Designing a minibinder for a scavenger mRNA decapping enzyme

The binder covers a largely hydrophobic surface, edged with charged residues, on a scavenger mRNA decapping enzyme from Bdellovibrionota. This surface takes in the enzyme's first helix, the loops around it and a nearby strand. All structures and outcomes here are computed, so each verdict reflects a predicted interface and no measured affinity.

The target sequence: MEDCLFCKIHKGEIPSTRVYEDENVIAFRDLYPQAKEHILFIHKRHTKNVNELVATDPSELSDVFLAIKKYTEDSKLTETGFRVVTNFGPDGGQTVFHTHFHLLGGQKLKGFGA

The starting binder, 81 residues long: GKFVLMLFGPIRDEDGEVFRAALDFYRDEDGNFEVRIYRADRANEEEIRRLTADELREFIDRALSGVSPEQRAEIFRELLQ

Predicted starting complex, target first:
């Protein structure tokens, strides 16, 4: 997408500082972390939200979670625990319409809906 | 200039409005900086600011005002290296 920020980032049109990358997925830190670890995981193929991603090619959900598995094992977030969140639409808190997953960890996390 | 770092998240402008953006920081040979701002809601629009080191500190203190002073200091040190 010509007007998608995350597409421009993964294609290299906007240089980036990445904490993870493989053939299908990139990840980078959120500037205002909601936890000590707050990483955004993004599939390189553009879909607007998780429902579109799953409907188009469900194997791409696996691409993202395999990347999260690798990252959490390497960073040892598996030792203390983590949460994965994806937001759908405005009431869900989605503000960037390229499907992405928040990885949160490194501390005790508050309950949902807070 | 030479690319130093990208930051992504909510940033605050001079009017107090908060928006999600990618900030690309470049350092030039003069000891000055260039910040390129890409809003998530207007990704085809690029805002470029040329800043001295003092102006960069002021930019970071305002734009990243929700980030802790310690984190802002660490970001600033990274940009100066």
């Amino acid at each position: 997408m010509e007007d998608c920020l995350f597409c421009k980032i993964h294609k290299g049109e906007i240089p980036s500082t990445r904490v993870y990358e493989d053939e299908n997925v990139i990840a980078f830190r959120d500037l205002y972390p909601q936890a000590k670890e707050h990483i955004l995981f993004i599939h390189k193929r553009h879909t607007k939200n998780v429902n579109e991603l799953v409907a188009t090619d469900p194997s791409e959900l696996s691409d993202v979670f395999l990347a999260i598995k690798k990252y959490t094992e390497d960073s040892k977030l598996t030792e203390t625990g983590f949460r994965v969140v994806t937001n759908f639409g405005p009431d869900g808190g989605q503000t960037v319409f390229h499907t992405h997953f928040h990885l949160l960890g490194g501390q005790k996390l508050k309950g949902f809906g807070a | 200039g030479k690319f130093v770092l990208m930051l992504f998240g909510p940033i605050r402008d001079e009017d107090g409005e908060v928006f999600r953006a990618a900030l690309d920081f470049y350092r030039d040979e003069d000891g000055n900086f260039e910040v390129r701002i890409y809003r998530a809601d207007r990704a085809n629009e690029e805002e470029i600011r040329r800043l001295t080191a003092d102006e960069l500190r002021e930019f970071i203190d305002r734009a990243l005002s929700g980030v802790s002073p310690e984190q802002r200091a660490e970001i600033f040190r990274e940009l100066l290296q």

Each round edits the template, meaning the best binder so far, and is compared with it. Edited residues always belong to the binder.

Round 1. What happens on changing leucine 7 to arginine and alanine 43 to proline? Leu7, in the first strand, rests on target Leu31, and Ala43, in a loop, meets target Leu5 and Lys8.

Result: The variant is far less likely to bind, by the model, and is dropped. No reliable pose emerges. A charge beside Leu31 could be costly, as could a stiffer loop, but the pair cannot be separated here.

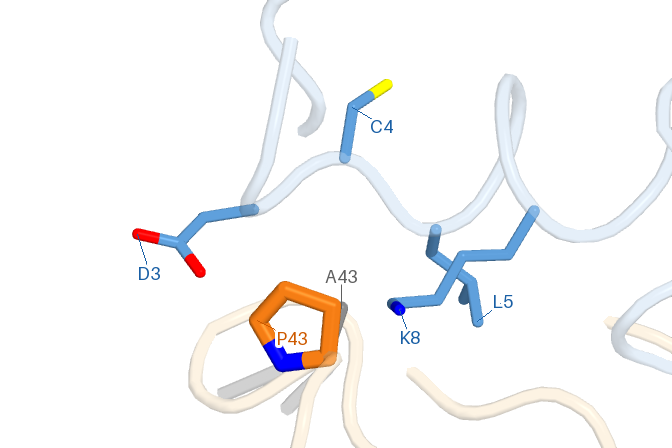
Alanine 43 to proline near target Asp3, Cys4, Leu5 and Lys8, with the old side chain gray, the new one orange and the target blue. In every panel, a dashed line is a polar contact in that particular model; the text goes by what most predictions agree on, which may be fewer bonds.

Round 2. How about arginine 20 to glutamine and arginine 39 to phenylalanine? Arg20, in the second strand, forms a salt bridge with target Asp30 and a hydrogen bond with Thr95. Arg39, in the third, grazes target Leu5.

Result: The calculation strongly disfavors the pair, and the template stays. The binder cannot be placed with confidence. Glutamine cannot form the salt bridge, which may be part of the cause.

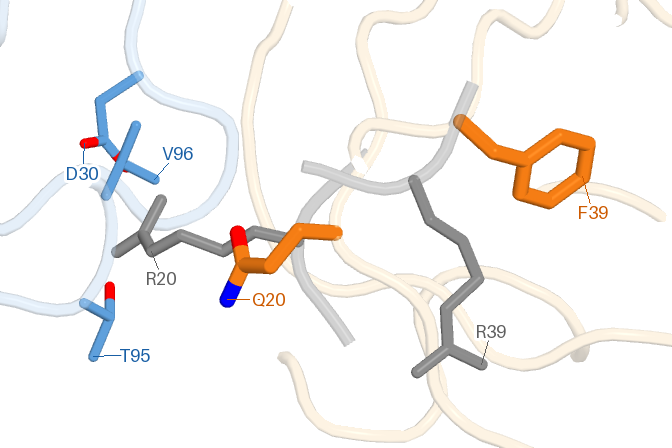
Arginine 20 to glutamine and arginine 39 to phenylalanine, with target Asp30, Thr95 and Val96.

Round 3. What follows from aspartate 24 to arginine and valine 67 to arginine? Asp24, in the second strand, touches target Pro15, and the loop residue Val67 touches target Leu31.

Result: Predicted binding is much weaker, and both edits are discarded. The pose is uncertain, though long charged chains plausibly suit neither hydrophobic partner.

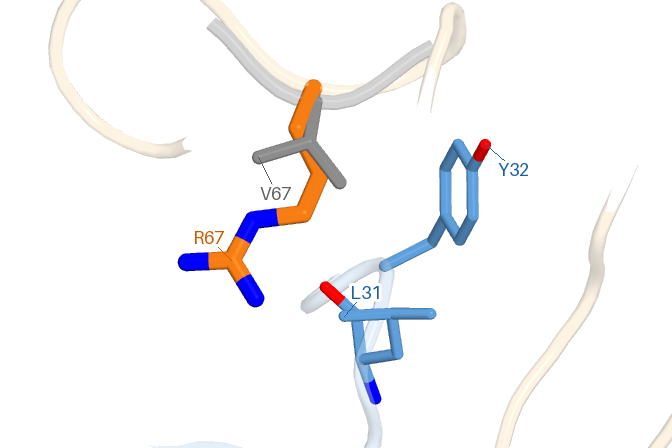
Valine 67 to arginine, overlaid on the template's pose, with target Leu31 and Tyr32.

Round 4. What do alanine 43 to isoleucine and leucine 64 to isoleucine do? Ala43 lies against target Leu5 and Lys8, and Leu64, in the first helix, against target Leu31.

Result: Predicted binding is about the same, so the template stands. Ile43 meets target Asp3, Cys4 and Leu5, and Ile64 keeps Leu31. Binder Pro10 leaves target Tyr32, and binder Asn44 loses its hydrogen bond to Lys8. Gains and losses may cancel.

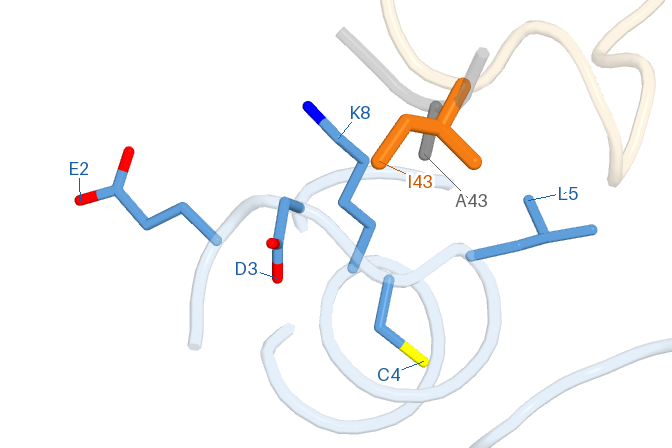
Alanine 43 to isoleucine, with target Asp3, Cys4, Leu5 and Lys8.

Round 5. And phenylalanine 3 to aspartate with valine 67 to alanine? Phe3, in the first strand, covers target Pro15 and Ser16, while Val67 touches target Leu31.

Result: The pair is computed to be highly unfavorable and is set aside. No dependable pose is found. Both edits remove hydrophobic surface, a likely reason.

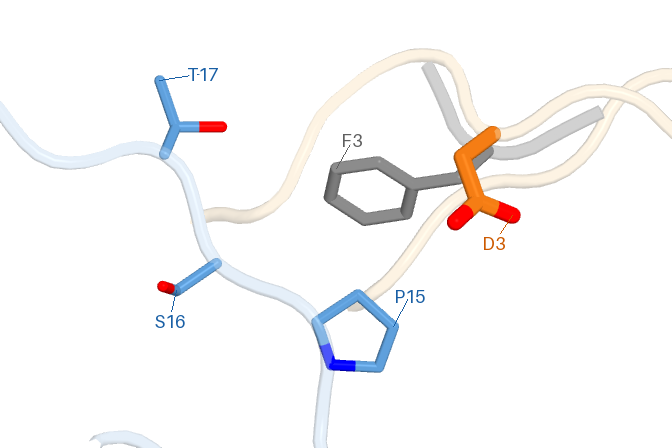
Phenylalanine 3 to aspartate, overlaid on the template's pose, with target Pro15, Ser16 and Thr17.

Round 6. What comes of asparagine 44 to serine? This loop residue touches target Asp3 and hydrogen-bonds to Lys8.

Result: The variant is predicted to bind more tightly and becomes the template. Ser44 gives up Lys8 and hydrogen-bonds to Asp3 through both backbone and side chain. A short hydroxyl-bearing residue probably lets the loop settle against the aspartate.

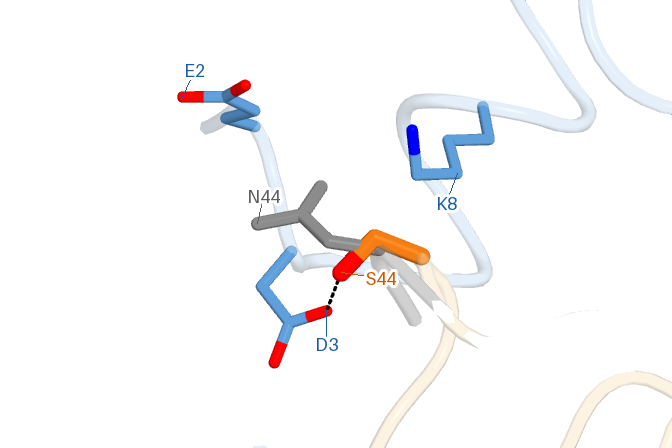
Asparagine 44 to serine, with target Glu2, Asp3 and Lys8.

Round 7. What about phenylalanine 8 to isoleucine, aspartate 24 to valine, glycine 66 to glutamate and proline 69 to alanine? Phe8, in the first strand, contacts target Leu5, Phe6, Phe28, Asp30 and Leu40 and pairs its backbone with Leu31. Asp24 touches target Pro15, Gly66 in a loop skims Pro33, and Pro69 in the second helix has no lasting contact.

Result: The calculation favors the set, and all four edits enter the template. Ile8 retains only Phe28, Asp30 and the backbone pairing, while the other edited positions keep their contacts, or lack of them. Binder Met6 gains target Pro15, Ser44 bonds to target Glu2's backbone, and binder Glu78 forms a salt bridge with target Arg29. Valine may suit Pro15 better than a charge does, but no edit can be credited alone.

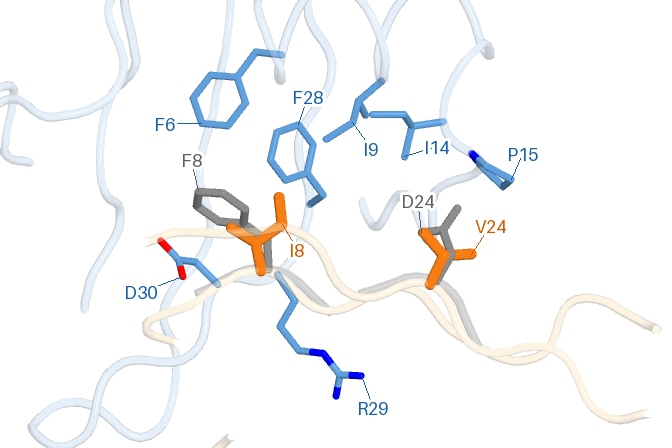
Phenylalanine 8 to isoleucine and aspartate 24 to valine, with target Phe6, Pro15, Phe28 and Asp30.

Round 8. How does alanine 43 to histidine fare? Ala43 now bonds through its backbone to target Asp3, besides touching Leu5 and Lys8.

Result: Binding is less likely, by the model, and alanine stays. His43 touches only Asp3, and neighboring Ser44 loses its hydrogen bonds to target Glu2 and Asp3. The polar ring seems to unseat the loop.

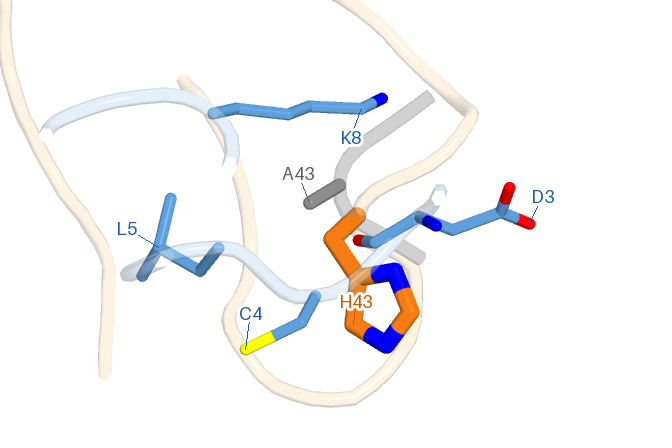
Alanine 43 to histidine, with target Asp3, Cys4, Leu5 and Lys8.

Round 9. What of glutamate 66 to valine and glutamate 78 to glutamine? Glu66 brushes target Pro33, and Glu78, in the second helix, pairs with target Arg29.

Result: The pair is computed to be unfavorable and is not kept. Neither new residue holds a steady contact. The lost salt bridge is the likelier cause, though it is not tested alone.

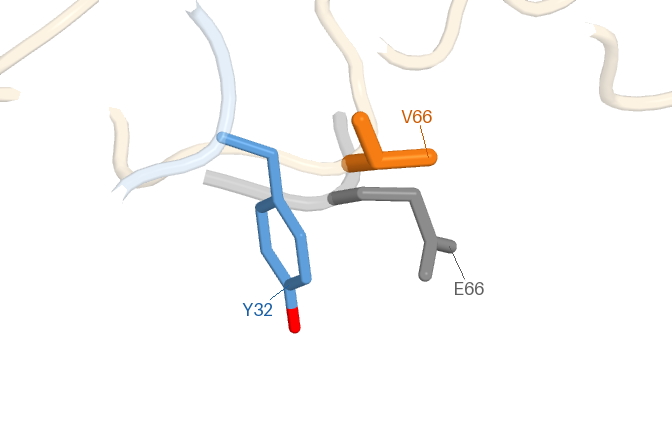
Glutamate 66 to valine, with target Tyr32.

Round 10. What happens with phenylalanine 3 to methionine, alanine 22 to valine, arginine 42 to tyrosine and alanine 43 to histidine? Phe3 covers target Pro15 and Ser16, and Ala22, in the second strand, touches target Leu5. In the loop, Arg42 grazes target Asp3, and Ala43 meets Asp3, Leu5 and Lys8.

Result: The model makes binding far less likely, and the template holds. No trustworthy pose remains. His43 is already disfavored alone, and the other edits may add to the cost.

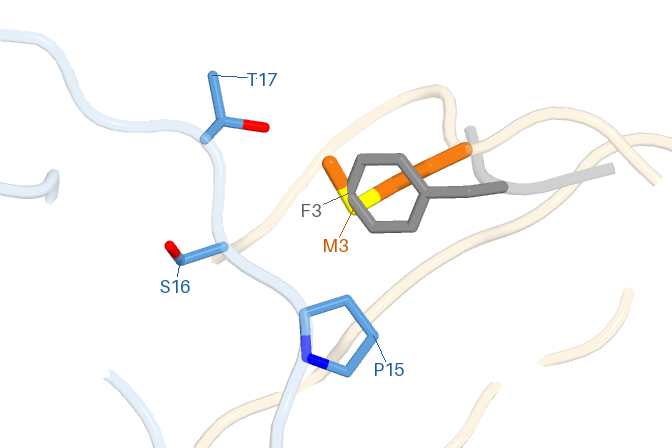
Phenylalanine 3 to methionine, with target Pro15, Ser16 and Thr17.

Round 11. What does tyrosine 38 to methionine do? Tyr38, in the third strand, leans on target Ile14.

Result: The variant is predicted to bind more weakly, so tyrosine remains. Met38 still reaches Ile14, but binder Met6 loses its hydrogen bond to target Thr17, and Ser44 its bond to Glu2. The rigid ring may help hold the binder in position.

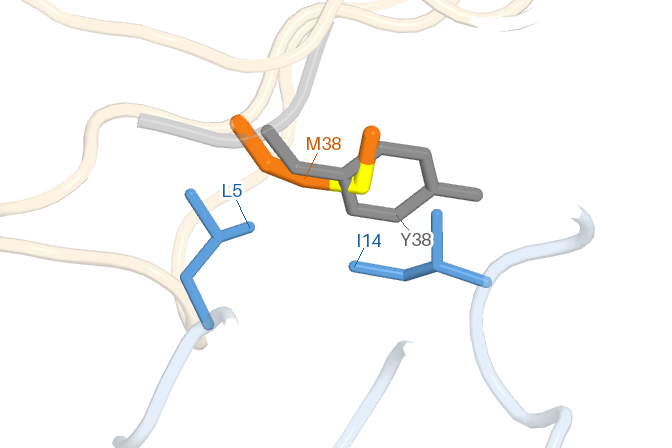
Tyrosine 38 to methionine, with target Leu5 and Ile14.

Round 12. How about leucine 5 to histidine, isoleucine 8 to methionine, alanine 22 to leucine and serine 44 to glutamine? Binder Leu5, in the first strand, skims target Thr17 and Arg29. Ile8 meets target Phe28, Asp30 and Leu31, Ala22 touches target Leu5, and Ser44 bonds to Glu2 and Asp3.

Result: The set is disfavored by the calculation and dropped. The pose shifts: His5 meets Leu31, Met8 only bonds to Asp30, Leu22 adds Ile14, and Gln44 loses serine's hydrogen bonds. Binder Met6 now pairs with target Leu31 and leaves Ile9, Pro15 and Thr17, suggesting that the strand slips out of register.

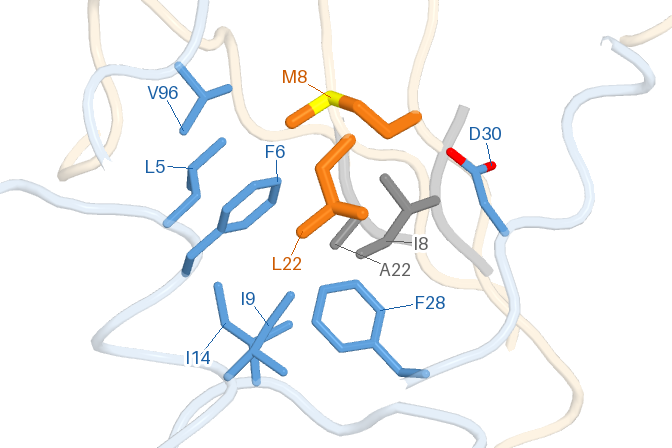
Isoleucine 8 to methionine and alanine 22 to leucine, with target Leu5, Ile14, Phe28 and Asp30.

Round 13. What follows from glycine 9 to alanine and isoleucine 11 to valine? Both lie in the first strand, where Gly9 brushes target Asp30 and Leu31 and Ile11 has no regular contact.

Result: The variant is more likely to bind, by the model, and becomes the template. Ala9 rests on Leu31, while Val11 stays clear. Binder Ile8 gains target Leu40 and backbone pairing with Arg29, and binder Gln71 bonds to target Tyr32's backbone. Alanine may steady the strand, although Val11 could contribute.

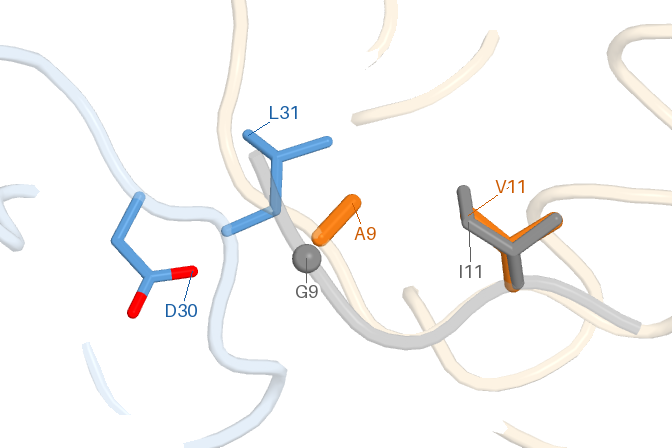
Glycine 9 to alanine and isoleucine 11 to valine, with target Asp30 and Leu31.

Round 14. And alanine 22 to glutamate with valine 67 to alanine? Ala22 touches target Leu5, and Val67 target Leu31.

Result: Much weaker binding is predicted, and neither edit is kept. Ala67 holds Leu31, but Glu22 trades Leu5 for target Ile9 and Ile14, and binder Phe3 leaves Pro15 and Ser16. A charge among hydrophobic residues is a likely burden.

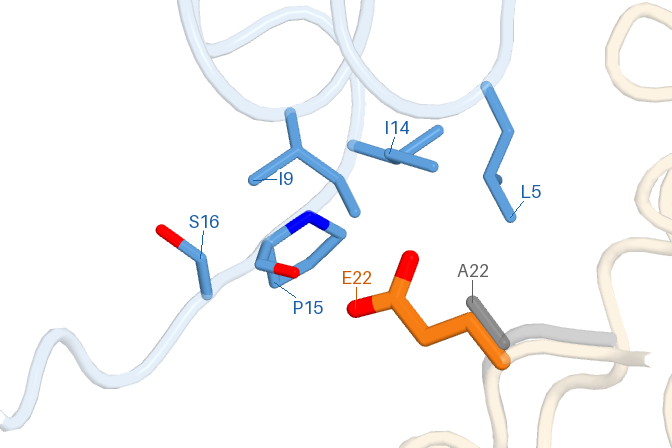
Alanine 22 to glutamate, with target Leu5, Ile9 and Ile14.

Round 15. What comes of tyrosine 26 to glutamine? Tyr26, in the second strand, only grazes target Pro15.

Result: The calculation is essentially indifferent, and the template stays. Gln26 makes no steady contact, while binder Phe3 picks up target Thr17. This position appears peripheral.

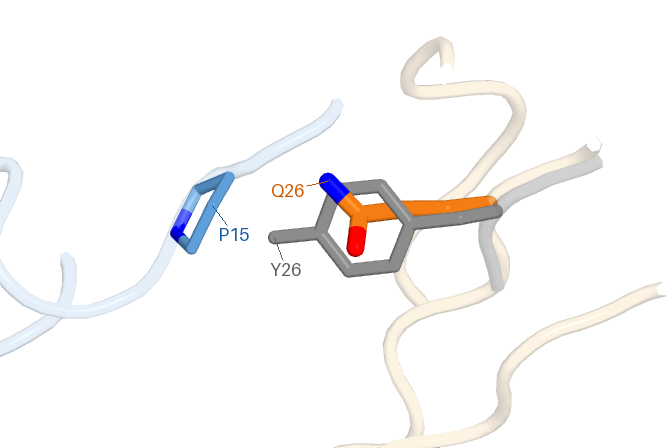
Tyrosine 26 to glutamine, with target Pro15.

Round 16. How does methionine 6 to isoleucine fare? Met6, in the first strand, contacts target Ile9, Pro15, Ser16 and Phe28, and its backbone bonds to Thr17.

Result: The edit is computed to be highly unfavorable, and methionine stays. Ile6 keeps only Ile9 and Ser16, and binder Ile8 loses target Asp30 and its pairing with Arg29. This hollow probably needs methionine's long, flexible, unbranched chain.

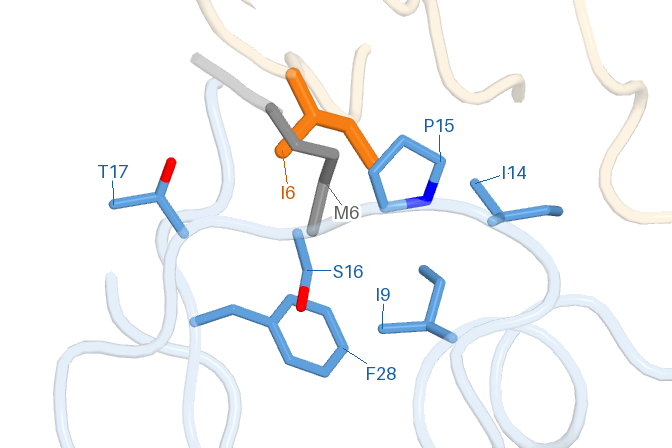
Methionine 6 to isoleucine, with target Ile9, Pro15, Ser16, Thr17 and Phe28.

Round 17. What about leucine 7 to arginine, isoleucine 8 to phenylalanine, tyrosine 38 to isoleucine and alanine 43 to proline? On the target, Leu7 now touches Arg29, Ile8 meets Phe28 through Leu31 and Leu40, Tyr38 touches Ile14, and Ala43 meets Asp3, Leu5 and Lys8.

Result: The variant is predicted to bind more weakly and is discarded. Phe8 adds target Leu5 and Phe6, Ile38 adds Leu5, and Pro43 adds Cys4, but backbone bonds from the loop to Asp3 disappear. Arg7 sits close to target Arg29, so repulsion may help outweigh the extra packing.

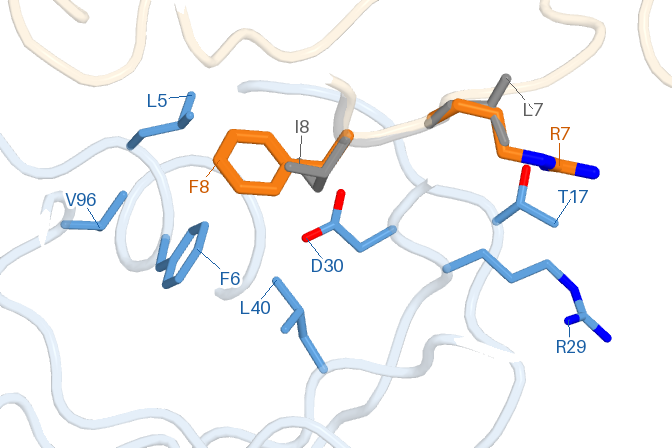
Isoleucine 8 to phenylalanine and leucine 7 to arginine, with target Leu5, Phe6, Arg29 and Leu40.

Round 18. What happens with methionine 6 to phenylalanine, arginine 20 to glutamate, alanine 43 to proline and serine 44 to asparagine? Met6 fills its hollow by target Ile9 and Phe28, Arg20 pairs with target Asp30, and Ala43 and Ser44 bond to target Asp3.

Result: The calculation strongly disfavors the set, leaving the template in place. Phe6 loses Pro15 and Thr17, and Glu20 brings a like charge to Asp30. Pro43 and Asn44 still touch Asp3, without the backbone bonds. Poor fit and repulsion may both contribute.

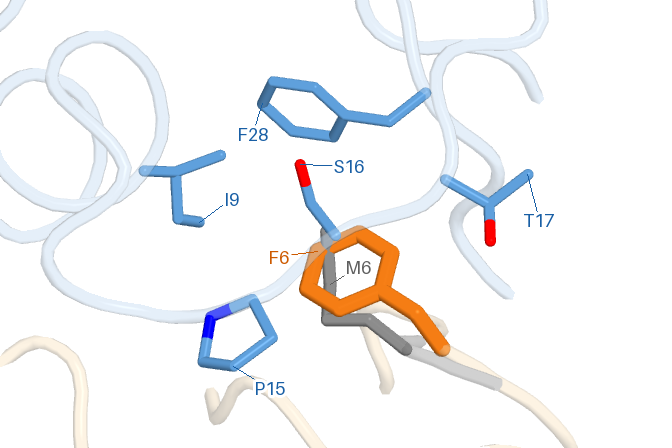
Methionine 6 to phenylalanine, with target Ile9, Pro15, Thr17 and Phe28.

Round 19. What does alanine 43 to proline do alone? Ala43 touches target Leu5 and Lys8 and bonds to Asp3.

Result: Predicted binding hardly changes, and alanine remains. Pro43 lacks the backbone hydrogen bond but fits against Asp3, Cys4, Leu5 and Lys8, apparently an even trade. This suggests that the other edits account for the setbacks in rounds 1, 17 and 18.

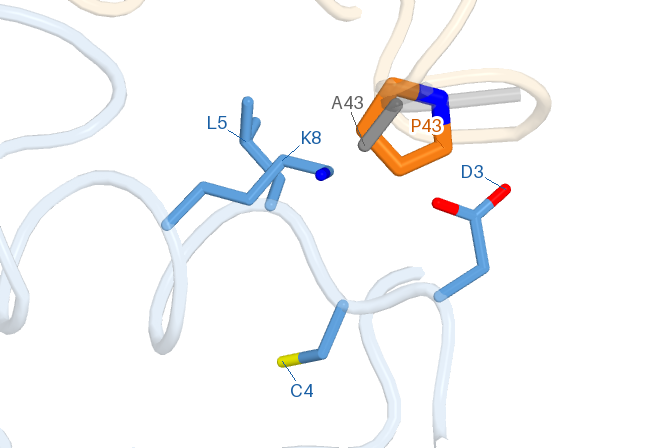
Alanine 43 to proline, with target Asp3, Cys4, Leu5 and Lys8.

The best design is the template from round 13, carrying Ile8, Ala9, Val11, Val24, Ser44, Glu66 and Ala69. It has a confident modelled interface and is predicted to bind far more tightly than the start.

Its sequence: GKFVLMLIAPVRDEDGEVFRAALVFYRDEDGNFEVRIYRADRASEEEIRRLTADELREFIDRALSEVSAEQRAEIFRELLQ

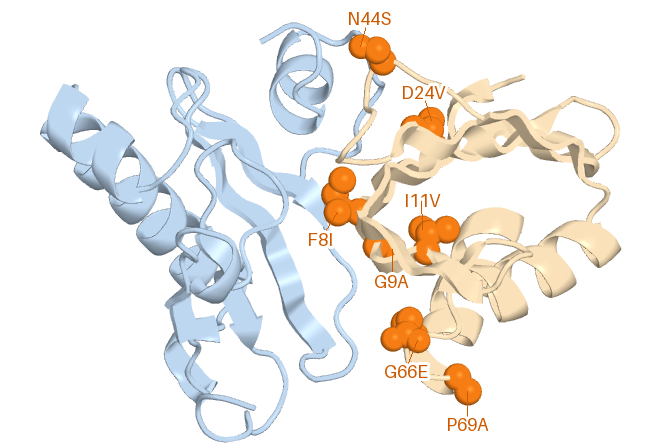
The final complex, with the target pale blue, the binder pale orange and side chains that differ from the start as orange spheres.

What does this target want? The predictions favor a binder strand that pairs, at position 8, with the backbone of target Arg29 and Leu31. Methionine suits binder position 6, against target Ile9, Pro15 and Phe28, and serine suits position 44, against Asp3. On the evidence of combined edits, they also favor hydrophobic binder residues at 3, 7, 8, 24 and 67, alanine at 9 and 22, and Arg20 and Glu78 opposite target Asp30 and Arg29.

They disfavor isoleucine at binder position 6, methionine in place of Tyr38, and histidine at 43, where alanine or proline serves. Charges in the hydrophobic patch, and like charges facing target Arg29 or Asp30, appear in disfavored variants and seem best avoided.